The binder covers a largely helical surface of PapB, the major pilus subunit operon regulatory protein of Salmonella enterica. Nonpolar side chains from two stretches of helix form the middle of this surface, with arginines, other polar residues and a loop near the N-terminus around it. The binder is a 94-residue miniprotein with three helices.

Target sequence: MLHESKENFPEEPQGFYQQGELIPGSVDIRHFRLLMTISSVNNEKMYKALEEVLVYGKSRKEACENNAVTQSYFSVKYRNTQMVSHAVYRIMQFMLTDK

Starting design: SEREEELEEAQEELELLQMLLYYFKNYPKARRASLRDFDENAEQHIAYLEENGEKVSKRKKRRVRRNARRLFESFAREMERRIAELEEMIAELQ

In silico complex, binder last:
């Protein structure tokens, strides 16, 4: 039986976003901008918080504090961004196999 | 120059978005597969929350499902909006 501590944990395991998964600190800034466009992230504070985590690798707590956004709302937008990344990956796979 | 770099970046982004939008509009199998992925991801998220001892209300389940669908349904609109913005930027930079 697997045991796992859930105290002070992220609300979602990263494995849910298998293909196209965005790994904090590893996302190219131009790729990030595309994802923000498709995800409709227009709020400047949330945009910067997501950027700090995904592009620059800051912790969720630090990014949320730096930009005055709640961690729970951040988690919603973070999940949306991961789903969009997965969808872009799927479309690109069709593009690569078209023909 | 700074202006030439801005132009080049805008043109590259425009080309990528136009290609993604083209495939999204013209390949219904890819579009349907993506929609199923969004629906399935929403259900997996709900199941994960319930498996970890959280009681997920009917309202939260509905919100999770609706948000996934709304995000997917907005894809073309958001890409078209950005394409229009980029076309205006490019016209001004040239």

All structures and binding outcomes here are computed predictions, and none was measured in an experiment. Each round applied its edits to the best design so far, and they were carried forward only if the variant scored above it.

## Round 1: Glu12 and His45

Glu12Gln + His45Glu scored below the starting design. Binder Glu12 had formed a salt bridge with target Arg30, and binder His45 had lain against target Arg79 and hydrogen-bonded to it. Glutamine lacks the charge for a salt bridge. Glutamate could in principle pair with an arginine, but the variant could not be placed reliably on the target, so there was no evidence that it did.

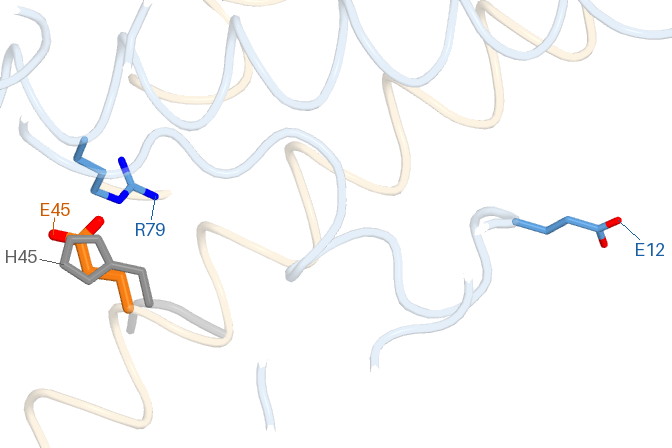
His45Glu near target Glu12 and Arg79, with the old side chain in gray, the new one in orange and the target's residues in blue. Each close-up shows one of several predicted models, with close polar atoms joined by dashes; the text follows the consensus of the predictions, so the two can differ.

## Round 2: Leu20 and Arg81

Leu20Ile + Arg81Tyr was predicted to diminish binding greatly. Leu20, on the binder's first helix, had rested on target Ile91, while Arg81, on the third, only grazed target Thr37 and Asn42. Isoleucine branches next to the backbone and may fit this helical site less well than leucine. The modelled complex was too uncertain to confirm that or to rule out the tyrosine as the cause.

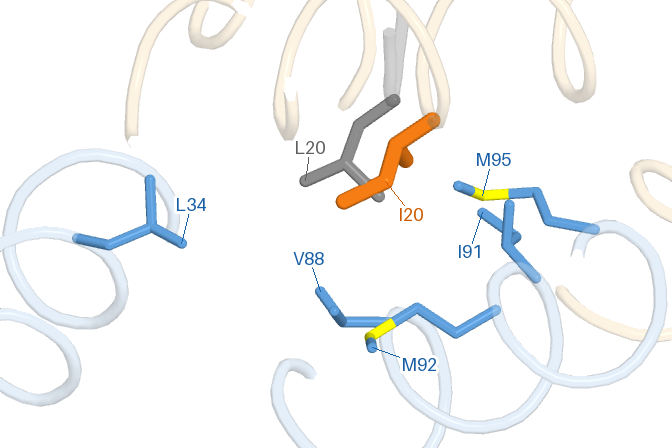
Leu20Ile among target Leu34, Val88, Ile91, Met92 and Met95.

## Round 3: Ala30 and Asn52

Predicted affinity was lower with Ala30Tyr + Asn52Glu. Both positions lie on the binder's second helix, where Ala30 had touched target Phe94 and Asn52 had no consistent partner. One edit added bulk at the interface and the other a negative charge. No dependable arrangement of the two chains emerged, leaving the loss unexplained.

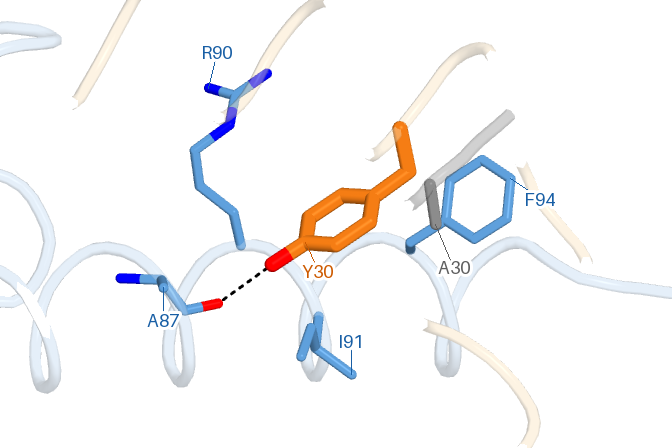
Ala30Tyr beside target Ala87, Arg90, Ile91 and Phe94.

## Round 4: Ser34 and Leu71

The Ser34Trp + Leu71Met variant was expected to be a much weaker binder. Binder Ser34 had sat just within reach of target Ala87, Arg90 and Ile91, and binder Leu71 had packed against target Ser39, Asn80 and Val84. Tryptophan may have been too large for the gap, and flexible methionine may have filled the leucine's place less snugly. Both ideas rest on the old contacts, since the new complex was poorly defined.

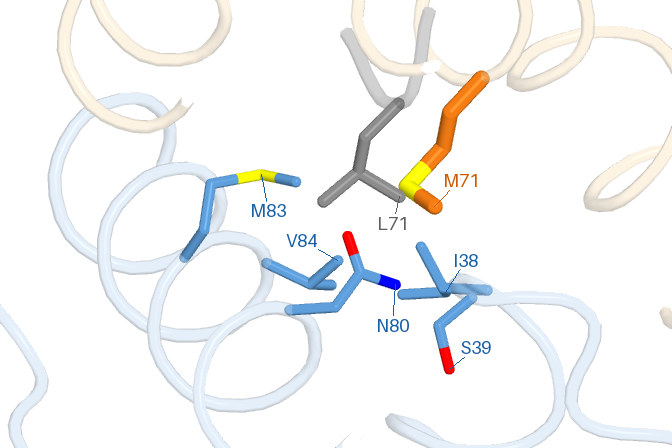
Leu71Met with target Ile38, Ser39, Asn80, Met83 and Val84.

## Round 5: Tyr48 and Met79

Tyr48Leu + Met79Asp scored far below the starting design. The ring of binder Tyr48 had lain on Glu12, Pro13 and Phe16 of the target's loop, and binder Met79 had brushed target Ile38. The prediction gave no trustworthy new contacts. Plausible costs were the loss of a broad aromatic face and the arrival of a charge beside a nonpolar side chain.

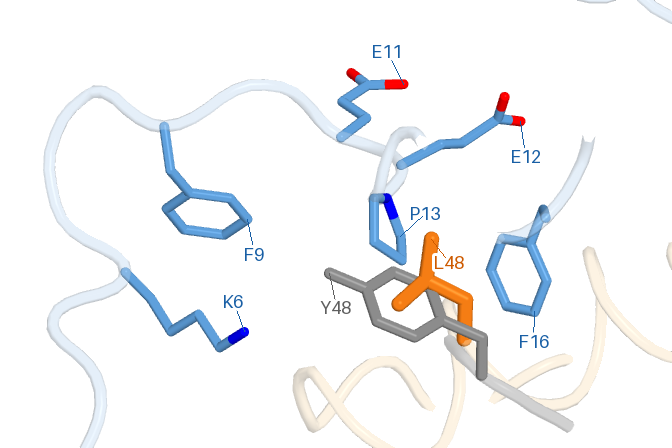
Tyr48Leu, overlaid on the earlier design's pose, near target Glu12, Pro13 and Phe16.

## Round 6: Ala30 and His45

Ala30Tyr + His45Tyr left predicted affinity about the same, so the starting design was kept. Binder Tyr30 traded alanine's contact with target Phe94 for packing on Arg90 and Ile91 and a hydrogen bond to the backbone of Ala87. Binder Tyr45 stayed against target Arg79 and reached Phe16, but lost histidine's hydrogen bond. Elsewhere, binder Tyr23 picked up target Ile91, and binder Leu71 left target Ser39.

The gains and losses may have cancelled. Tyrosine could evidently be accommodated at position 30, so its bulk alone is a poor explanation for round 3.

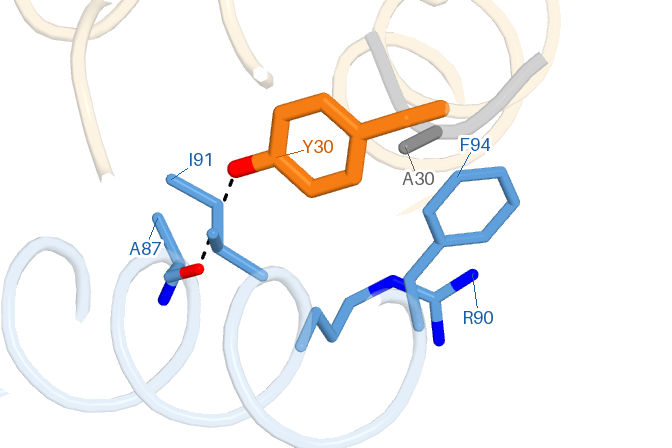
Ala30Tyr with target Ala87, Arg90, Ile91 and Phe94.

## Round 7: Glu9 and Glu13

Glu9Tyr + Glu13Val was inferior by the score. These glutamates on the binder's first helix had made only glancing contact, with target Arg33 and Thr37 respectively, and the variant's position on the target was uncertain. The contacts do not explain the result, although removing negative charge near an arginine, or valine's low preference for helices, might have contributed.

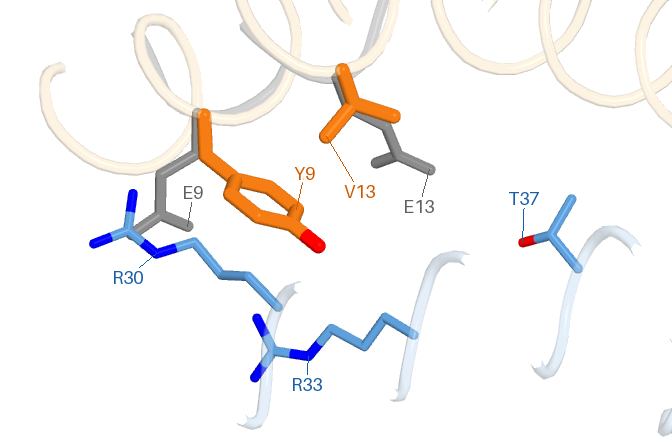
Glu9Tyr + Glu13Val, overlaid on the earlier design's pose, near target Arg30, Arg33 and Thr37.

## Round 8: Leu17 and Phe75

Leu17His + Phe75Trp was predicted to diminish binding. Both binder residues had faced the nonpolar middle of the site, Leu17 against target Leu34 and Phe75 against target Ile38, Val84 and Ala87. Histidine is more polar than leucine and tryptophan is larger than phenylalanine. Either could have disturbed the packing, but the prediction did not settle on a binding mode.

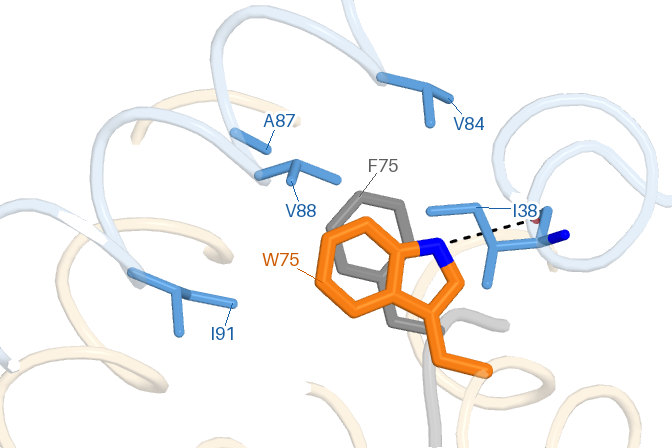
Phe75Trp among target Ile38, Val84, Ala87, Val88 and Ile91.

## Round 9: Ala30 and Ala33

Ala30Leu + Ala33Asp was predicted to boost binding greatly, and the variant became the best design so far. Where alanine had reached only target Phe94, binder Leu30 also covered target Arg90 and Ile91. Binder Ala33 had scarcely met that arginine, whereas Asp33 lay against it and formed a salt bridge. Further off, binder Tyr23 gained target Phe94, binder Phe75 gained target Val88, and binder Asn67 hydrogen-bonded to target Asn80, while binder Leu71 lost target Ser39.

Arginine offers both a nonpolar stem and a charged tip, and the two edits appear to have matched one each. Their separate shares of the gain are unknown.

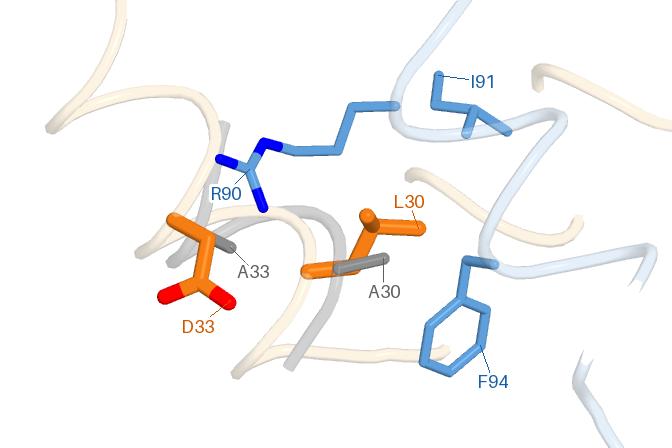
Ala30Leu + Ala33Asp beside target Arg90, Ile91 and Phe94.

## Round 10: Tyr23 and Asn67

With Tyr23Arg + Asn67Val, predicted affinity was far lower than for the round 9 design. Binder Tyr23 had packed against target Phe94, Met95 and Asp98 and hydrogen-bonded to the aspartate. Arginine might pair with that acid, but would probably replace the ring poorly on its nonpolar neighbours. Valine cannot make the hydrogen bond that binder Asn67 had made with target Asn80. No credible complex was available to show which loss mattered.

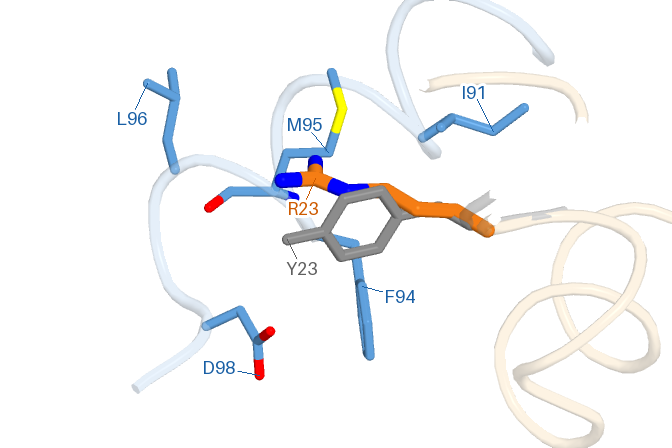
Tyr23Arg, overlaid on the earlier design's pose, near target Ile91, Phe94, Met95 and Asp98.

## Round 11: Met19 and Leu71

Met19Tyr + Leu71Phe scored below the best design so far. Binder Tyr19 kept methionine's contact with target Met95. Binder Phe71 still met target Asn80 and Val84 but exchanged Met83 for Ser39. Although the binder's Leu20 and Tyr23 gained target Leu34 and Ile91 respectively, three contacts from round 9 disappeared: the salt bridge from binder Asp33, the hydrogen bond from binder Asn67, and the packing of binder Phe75 on target Val88. The larger rings may have shifted how the binder sat.

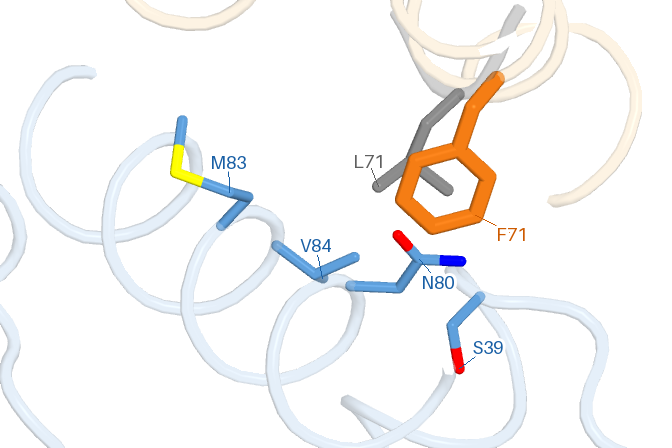
Leu71Phe with target Ser39, Asn80, Met83 and Val84.

## Round 12: Leu20 and Tyr23

Leu20Val + Tyr23Val was far inferior by the score. Binder Leu20 had covered target Val88 and Ile91, next to binder Tyr23 on target Phe94, Met95 and Asp98. Two short valines probably could not span this strip, and they suit a helix less well. The variant had no reliable placement against which to check this.

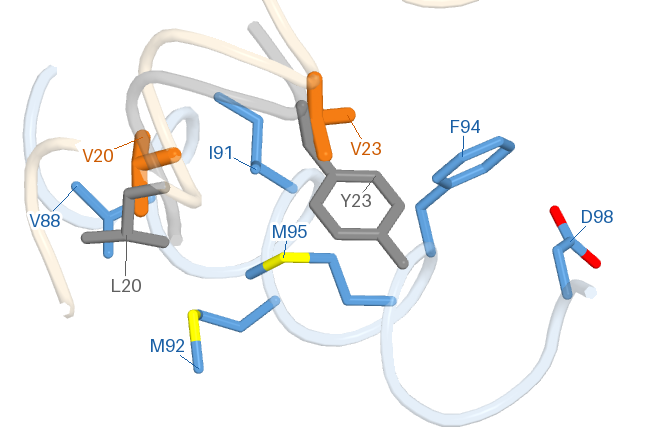
Leu20Val + Tyr23Val along target Val88, Ile91, Phe94, Met95 and Asp98.

## Round 13: Leu20 and Leu71

The design carrying Leu20Tyr + Leu71Phe was expected to be a weaker binder. Binder Tyr20 retained target Val88 and Ile91, and binder Phe71 again swapped target Met83 for Ser39. Binder Asn67 lost its hydrogen bond, and binder Phe75 came away from target Val88 and Ile91. The overlap with the losses in round 11 suggests that Phe71 unsettled its neighbours on the third helix, though it was not tested alone.

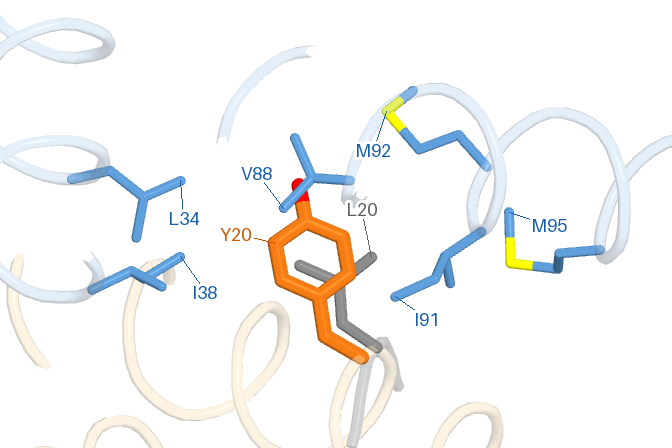
Leu20Tyr among target Leu34, Ile38, Val88, Ile91, Met92 and Met95.

## Round 14: Glu13 and Phe38

Glu13Val + Phe38Tyr scored far below the best design so far. Binder Glu13 had only skimmed target Leu34, whereas binder Phe38 had sat on target Met83 and Ala87. An added hydroxyl could be costly in such a nonpolar spot, but the modelled complex was unreliable. Glu13Val had also been part of the loss in round 7, so it may share the blame.

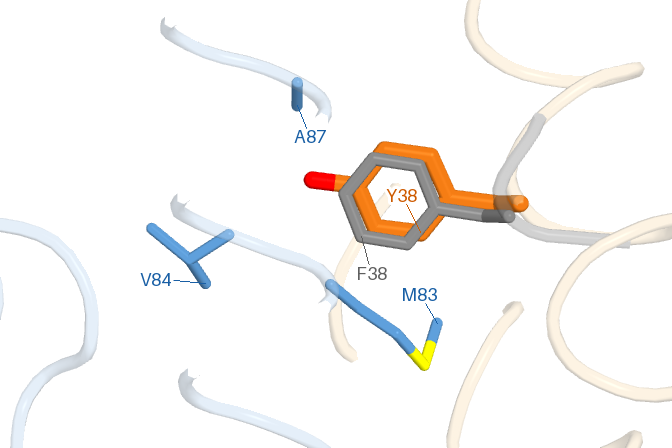
Phe38Tyr beside target Met83, Val84 and Ala87.

## Round 15: Leu71 and Glu78

Leu71Val + Glu78Phe was predicted to diminish binding sharply. On the binder's third helix, Leu71 had reached target Asn80, Met83 and Val84, while Glu78 had touched target Ile38 and hydrogen-bonded to Ser40. Valine is shorter than leucine, and a phenylalanine side chain cannot make that hydrogen bond. Either might account for the drop, as the variant's own contacts could not be established.

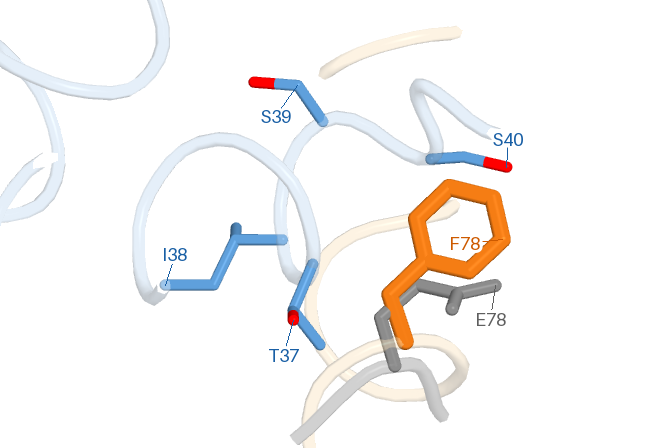
Glu78Phe near target Thr37, Ile38, Ser39 and Ser40.

## Round 16: Tyr27 and Tyr48

Tyr27Phe + Tyr48Glu scored about level with the best design so far and was not carried forward. In the binder's loop, Phe27 met target Phe94 as the tyrosine had, suggesting that this contact needed no hydroxyl. Binder Glu48 gave up tyrosine's packing on the target's loop and its hydrogen bond to the backbone of target Glu11, forming a salt bridge with target Arg79 instead.

Binder Asn41 gained a hydrogen bond to the same arginine, while the binder's Gln44, Asn67 and Leu71 lost target Phe16, Asn80 and Met83 respectively. The new polar contacts may have roughly repaid these losses.

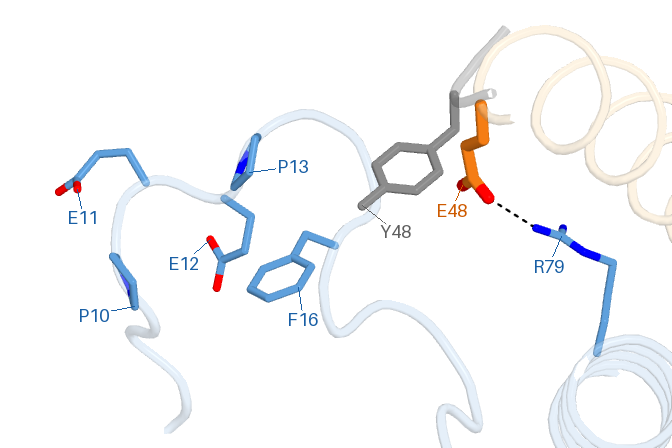
Tyr48Glu with target Pro10, Glu11, Glu12, Pro13, Phe16 and Arg79.

## Round 17: Ser34 and Phe75

Predicted affinity was higher with Ser34Ile + Phe75Leu, and both edits were kept. Binder Ser34 had hardly reached target Arg90, but Ile34 packed against target Ala87, Arg90 and Ile91. Binder Leu75 only brushed target Ile38, Val84 and Ala87, where phenylalanine had packed on Ile38, Ala87, Val88 and Ile91. Binder His45 gained target Glu12, binder Asp33 stopped packing on target Arg90 while keeping its salt bridge, and binder Tyr48 lost target Glu11 and Phe16.

One reading is that isoleucine filled a nonpolar gap, perhaps too small for the tryptophan of round 4, while the smaller leucine made room. Neither edit was tried alone, so the gain belongs to the pair.

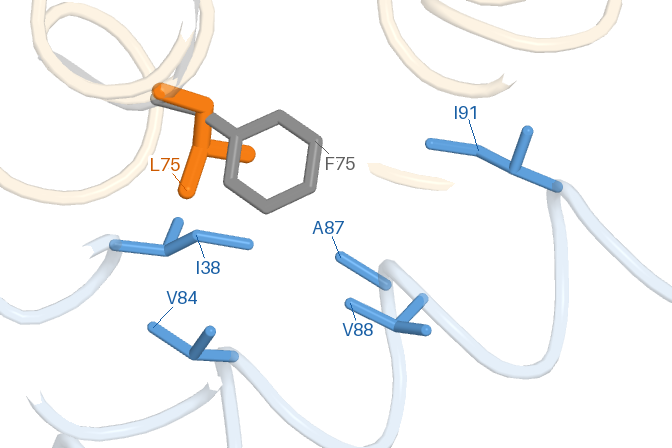
Phe75Leu among target Ile38, Val84, Ala87, Val88 and Ile91.

## What the predictions favor

The best design overall carried Ala30Leu + Ala33Asp + Ser34Ile + Phe75Leu. It scored far above the starting design, and its interface was predicted with confidence.

Final design: SEREEELEEAQEELELLQMLLYYFKNYPKLRRDILRDFDENAEQHIAYLEENGEKVSKRKKRRVRRNARRLFESLAREMERRIAELEEMIAELQ

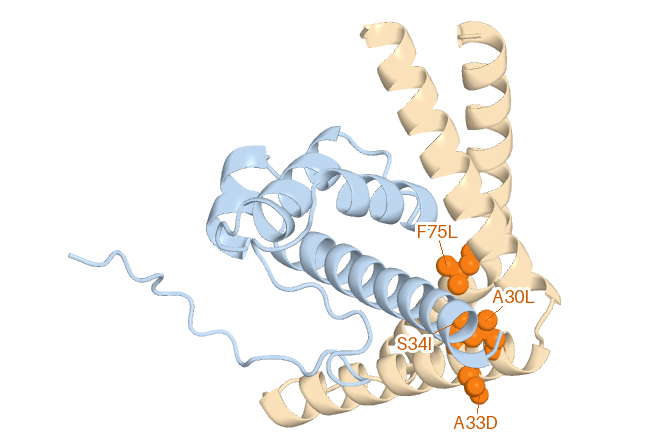
The final complex, with the target in pale blue, the binder in pale orange and the side chains that differ from the start as orange spheres.

The predictions favor medium-sized aliphatic side chains over target Ala87, Arg90, Ile91 and Phe94, supplied here by binder Leu30 and Ile34. They also favor acids by the tip of target Arg90, supplied by binder Asp33 and Asp37. Both improvements added contacts in this patch.

Around it, the predictions favor keeping binder Leu17 on target Leu34, binder Leu20 on target Val88 and Ile91, and binder Tyr23 on target Phe94 and Met95. Binder Phe38 and Leu71 give nonpolar cover to target Met83, and polar binder His45 and Asn67 hydrogen-bond to target Arg79 and Asn80 respectively. Binder positions 27, 45 and 48 showed some latitude, with particular combinations scoring about level.

The changes to avoid, on these predictions, are beta-branched residues at binder positions 13, 20 and 23, replacement of Leu71 by methionine, valine or phenylalanine, tryptophan at 34 or 75, and added polarity at 17, 38 or 79. Every edit was tried with a partner, so these cautions are inferred from pairs and remain tentative for any single residue.